Antibody Fv mutants against toxin CcdB

Target, the bacterial toxin CcdB: MQFTVYRSRGRNAAFPFVIDVTSDIIGEINRRIVIPLTPIERFSRIRPPERLNPILLLVDGKEYVLMTHETATVPVNALGTKFCDASAHRTLIKGALDFMLDGI

Starting Fv, numbered sequentially along each chain: VH: QVQLVQSGAEVKKPGASVKVSCKASGYTITDHGMNWMRQAPGQGLEWMGWIIPNEGDTTYADKFQGRVTFTLDTSISTAYMELSRLRSDDTAVYYCARLSSSTISLDYWGQGTLVTVSS VL: DVVMTQSPLSLPVTLGQPASISCRSSQSLLGYSGYNLLHWYLQKPGQSPQLLIYLASNRASGVPDRFSGSGSGTDFTLKISRVEAEDVGVYYCMQTKKEPRTFGQGTKLEIK

All structures and binding effects here came from computation, and none was measured.

The first mutant changed heavy serine 100 to threonine and light arginine 101 to tyrosine. The serine had no lasting target contact, while the arginine hydrogen-bonded to the backbone of target Asp60. As a result of the pair, predicted affinity decreased, and the starting Fv remained the parent. No reliable pose emerged. Losing the arginine's bond may have mattered, but the mutations were not separated.

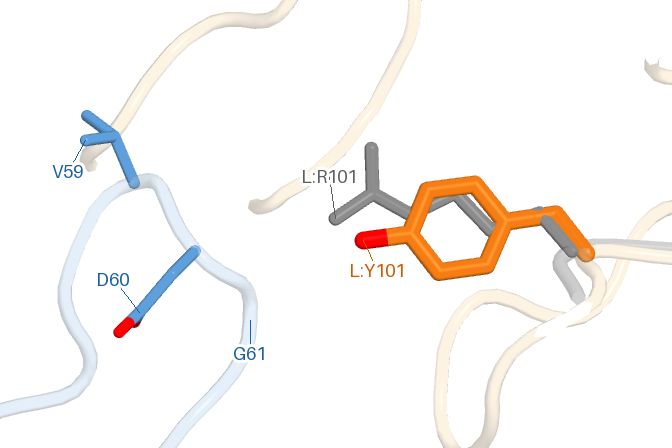
Light arginine 101 (gray, old) to tyrosine (orange, new), overlaid on the parent's pose near target Val59, Asp60 and Gly61 (blue). Here and below, any dashes link polar atoms that lie close in one sampled model; the description keeps to bonds found in a majority of the models.

Light glutamate 99 to arginine reversed a charge that had no steady partner on the target. It probably impaired binding. The complex could not be modelled with confidence, so contacts offered no explanation.

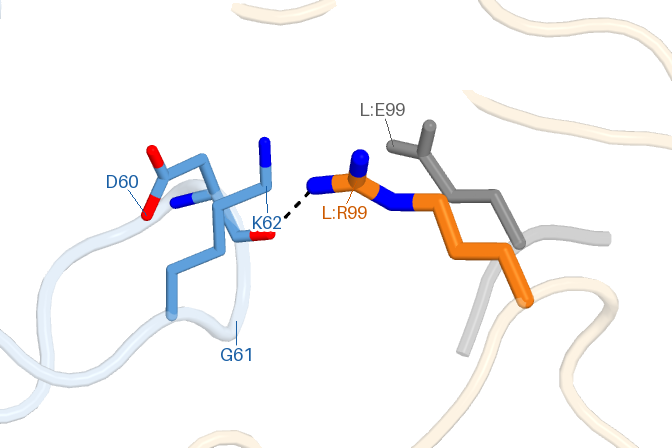
Light glutamate 99 to arginine, with target Asp60, Gly61 and Lys62.

Heavy serine 101 to arginine replaced a residue that grazed target Val59 and Asp85. This mutant was a weaker predicted hit than the parent. Its placement was uncertain, though arginine may have been too long for the space.

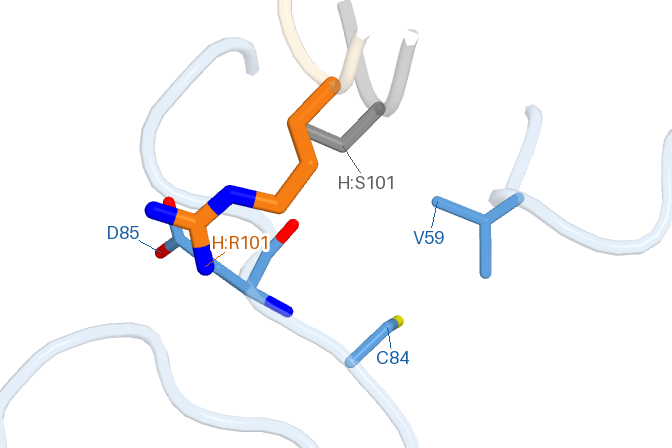
Heavy serine 101 to arginine, overlaid on the parent's pose near target Val59, Cys84 and Asp85.

Heavy glycine 56 to aspartate came with light glycine 31 to threonine. The heavy glycine had no stable contact, and the light one brushed target Glu63. The mutant was predicted to be affinity-enhancing and became the parent. Light Thr31 packed against Glu63 and hydrogen-bonded to it, while heavy Asp56 still lacked a partner. A hydroxyl suits a carboxylate, making threonine the likelier contributor, although this pair could not establish that.

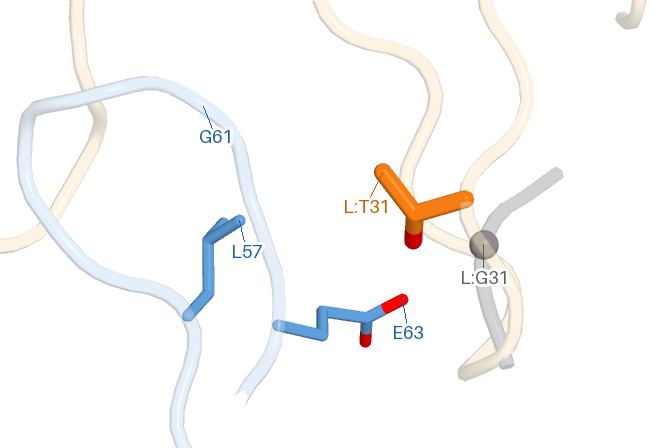
Light glycine 31 to threonine, with target Leu57, Gly61 and Glu63.

Heavy tryptophan 50 to valine altered a residue resting against target Val59. With this mutation, computed affinity fell. The valine made no lasting contact, and although heavy Ile52 now reached Val59, that apparently did not replace the broad indole ring.

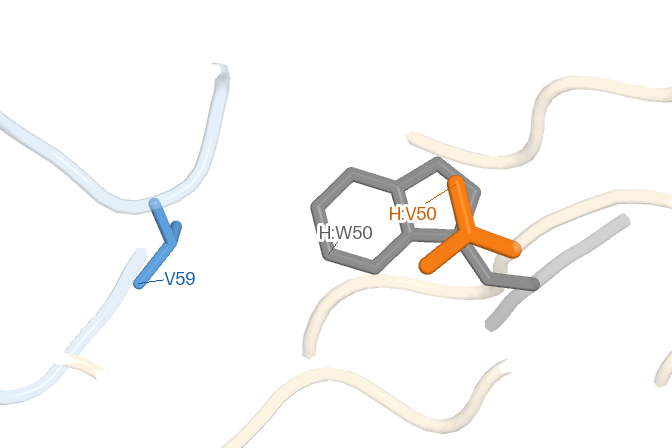
Heavy tryptophan 50 to valine, with target Val59.

Heavy leucine 99 to isoleucine was paired with heavy serine 101 to alanine. The leucine lay against target Val59, and the serine skimmed target Leu57, Val59 and Asp85. The pair probably improved binding, by the prediction, and was carried forward. Heavy Ala101 now packed against Val59, while heavy Ile99 only grazed it. A small nonpolar group may suit this hydrophobic spot better than a hydroxyl, but neither mutation was tested alone.

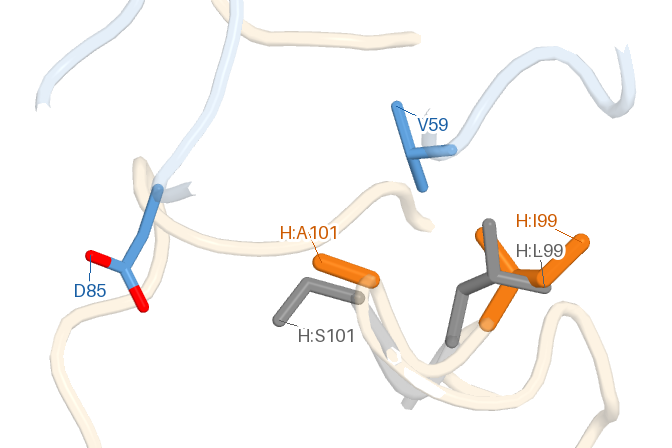
Heavy serine 101 to alanine and leucine 99 to isoleucine, with target Val59 and Asp85.

Light threonine 31 to alanine changed a side chain that, in this parent's model, leaned on target Glu63 without a hydrogen bond. The mutant was a weaker computed hit than the parent. Alanine still touched Glu63, but packing shifted elsewhere, with light Leu37 leaving target Gly61 and heavy Ala101 leaving target Val59. Threonine's hydroxyl may have helped seat the loop.

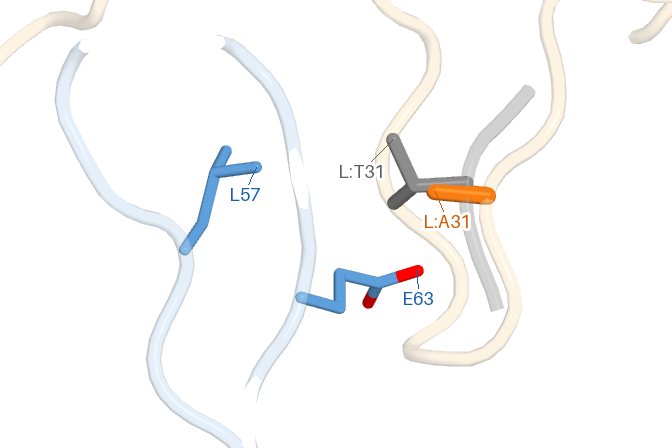
Light threonine 31 to alanine, with target Leu57 and Glu63.

Heavy aspartate 56 to glutamate accompanied light threonine 31 to serine. The aspartate had no regular partner, and the threonine sat against target Glu63. The mutant was classed by prediction as affinity-preserving, and the parent was kept. Heavy Glu56 found no partner either, while light Ser31 hydrogen-bonded to Glu63. Set beside the alanine result, this suggested that threonine's hydroxyl mattered more than its methyl.

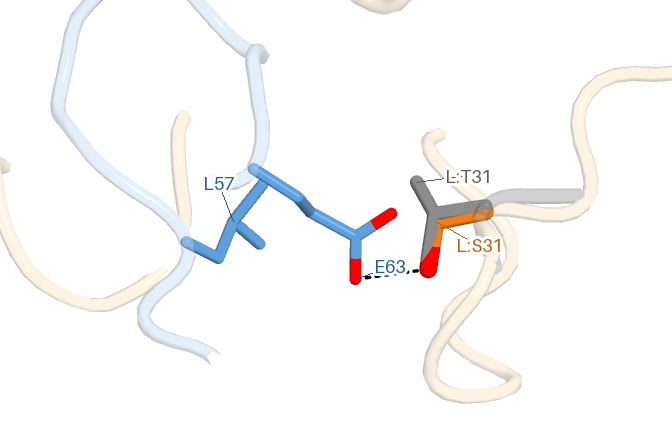
Light threonine 31 to serine, with target Leu57 and Glu63.

Heavy glycine 33 to alanine was combined with light leucine 37 to aspartate. The glycine just reached target Val59, and the leucine covered target Leu57 and Gly61. As a result, predicted affinity dropped sharply, with no dependable pose. Burying a carboxylate against a nonpolar surface was a plausible cost, as was crowding by the added methyl.

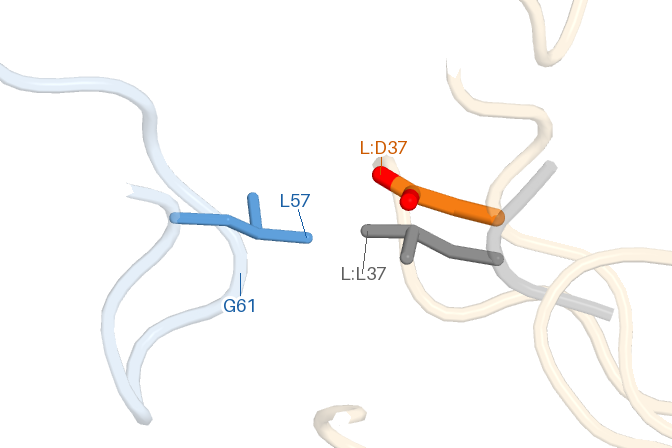
Light leucine 37 to aspartate, with target Leu57 and Gly61.

Heavy aspartate 56 to glutamine came with heavy isoleucine 104 to aspartate. Only the isoleucine had steady contacts, with target Leu57 and Val59. The pair was expected to impair binding severely. No trustworthy complex was obtained, but charge on the hydrophobic patch again seemed the likelier cause.

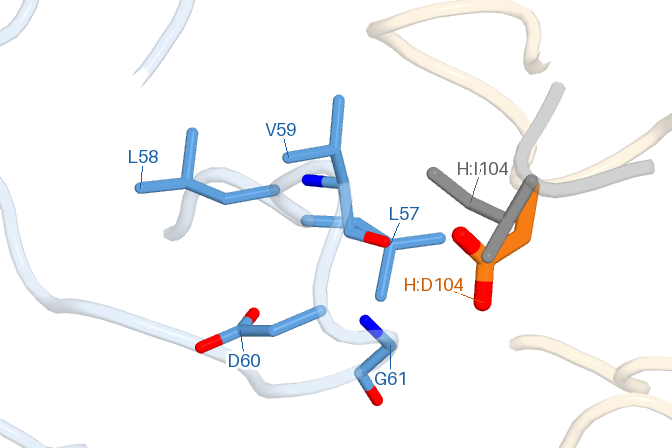
Heavy isoleucine 104 to aspartate, with target Leu57 through Gly61.

Heavy isoleucine 52 to phenylalanine and light threonine 31 to asparagine replaced residues touching target Phe83 and Glu63, respectively. The mutant was a much weaker predicted hit than the parent, and its pose was unresolved. The ring may have been too bulky, or the amide may have fitted poorly beside Glu63.

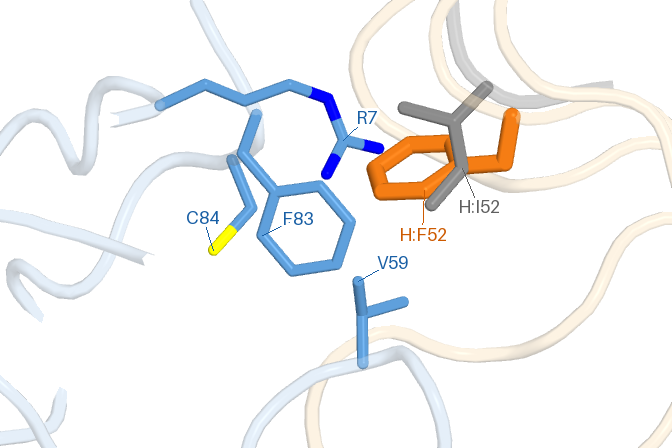
Heavy isoleucine 52 to phenylalanine, with target Arg7, Val59, Phe83 and Cys84.

Heavy aspartate 31 to arginine was joined with heavy tryptophan 50 to serine. The aspartate formed a salt bridge with target Lys82 while pressed against the like-charged target Asp85, and the tryptophan covered target Val59 and Asp60. The mutant was computed to be affinity-lowering. Heavy Arg31 formed a salt bridge with Asp85 and a hydrogen bond with target Ser87, but heavy Ser50 had no steady contact, and heavy positions 30 and 31 both let go of Lys82. Those losses seemingly outweighed the new bonds.

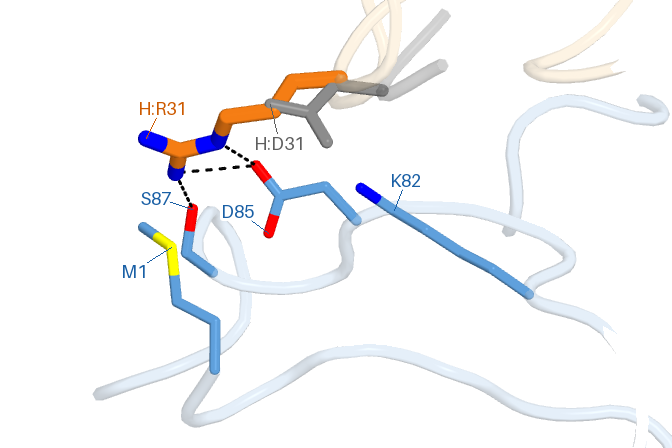
Heavy aspartate 31 to arginine, with target Lys82, Asp85 and Ser87.

Heavy proline 53 to asparagine changed a residue in faint contact with target Lys82. As a result of this single mutation, predicted affinity increased greatly, and the mutant became the parent. Heavy Asn53 hydrogen-bonded to the Lys82 backbone. Nearby, heavy Glu55 packed against target Thr81, and heavy Asp56 bonded to Thr81 and touched target Arg7. Replacing the rigid proline with a polar amide likely let the whole loop settle onto the target.

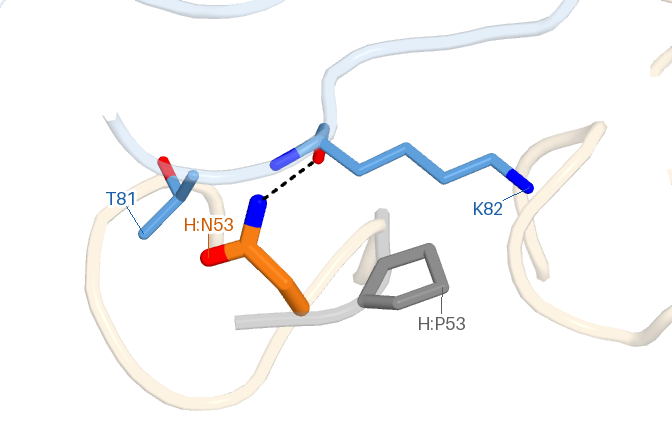
Heavy proline 53 to asparagine, with target Thr81 and Lys82.

Heavy aspartate 31 to glutamate was paired with light threonine 31 to alanine. The aspartate held its salt bridge to target Lys82 and a backbone hydrogen bond to target Asp85, while the threonine bonded to target Glu63. In the model, the pair probably impaired binding by a wide margin. Heavy Glu31 merely brushed Asp85, and light Ala31 touched Glu63 without bonding. Glutamate's extra length may have misplaced its charge, compounding an alanine that had already fared poorly alone.

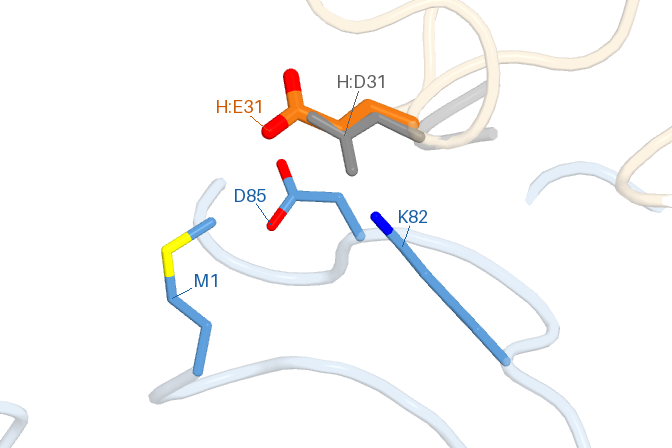
Heavy aspartate 31 to glutamate, with target Met1, Lys82 and Asp85.

Heavy tryptophan 50 to arginine came with heavy asparagine 53 to glutamine. The tryptophan lay across target Val59 and Asp60, and the asparagine bonded to the backbone of target Lys82. This was a far weaker predicted hit than the parent. Heavy Arg50 scarcely reached Asp60. Heavy Gln53 packed against Lys82 and target Phe83, bonding to the latter's backbone, while heavy Glu55 and Asp56 lost the contacts gained with asparagine. Both the missing ring and a shifted loop could have contributed.

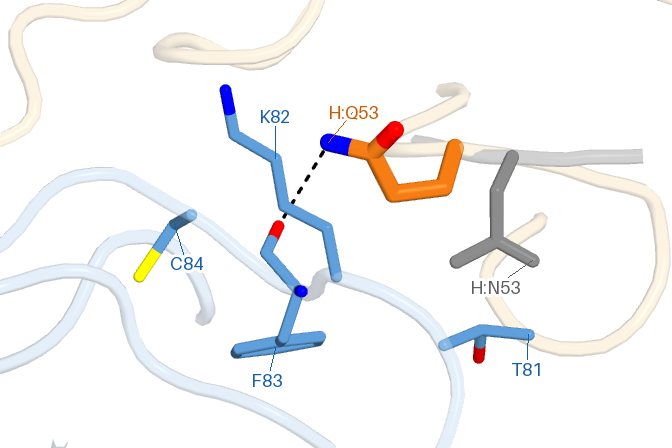
Heavy asparagine 53 to glutamine, with target Thr81 through Cys84.

The best design carried heavy Asn53, Asp56, Ile99 and Ala101 with light Thr31. Its interface was modelled confidently, and it was predicted to bind far better than the starting Fv.

Its sequence: VH: QVQLVQSGAEVKKPGASVKVSCKASGYTITDHGMNWMRQAPGQGLEWMGWIINNEDDTTYADKFQGRVTFTLDTSISTAYMELSRLRSDDTAVYYCARISASTISLDYWGQGTLVTVSS VL: DVVMTQSPLSLPVTLGQPASISCRSSQSLLTYSGYNLLHWYLQKPGQSPQLLIYLASNRASGVPDRFSGSGSGTDFTLKISRVEAEDVGVYYCMQTKKEPRTFGQGTKLEIK

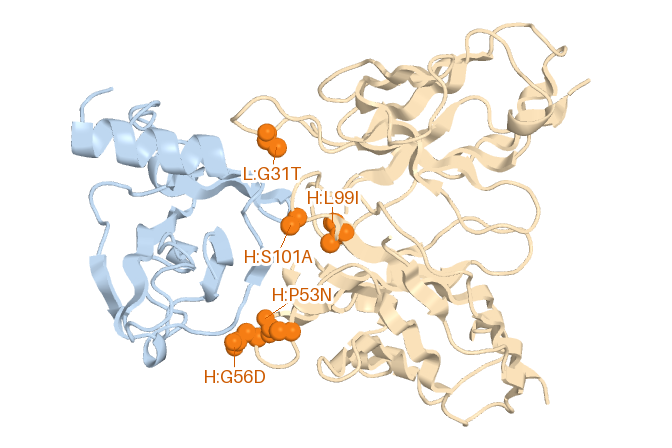
The whole complex, with the target pale blue, the binder pale orange and side chains that differ from the start as orange spheres.

Overall, the predictions favored nonpolar cover over target Leu57 and Val59, supplied by a large aromatic at heavy 50, aliphatic side chains at heavy 104 and light 37, and a small residue at heavy 101. Around that patch they favored short polar groups. The clearest was asparagine at heavy 53 for the backbone of target Lys82. Others were aspartate at heavy 31 for that lysine's charge and a small hydroxyl residue at light 31 for target Glu63. Heavy Asp56 and Asp57 completed the modelled rim against target Arg7.

The predictions disfavored shrinking heavy Trp50, putting alanine at light 31, and placing arginine at heavy 101 or light 99. On the less certain evidence of paired mutations, they also disfavored charge on the hydrophobic patch, extra bulk at heavy 52, and longer side chains at heavy 31 and 53.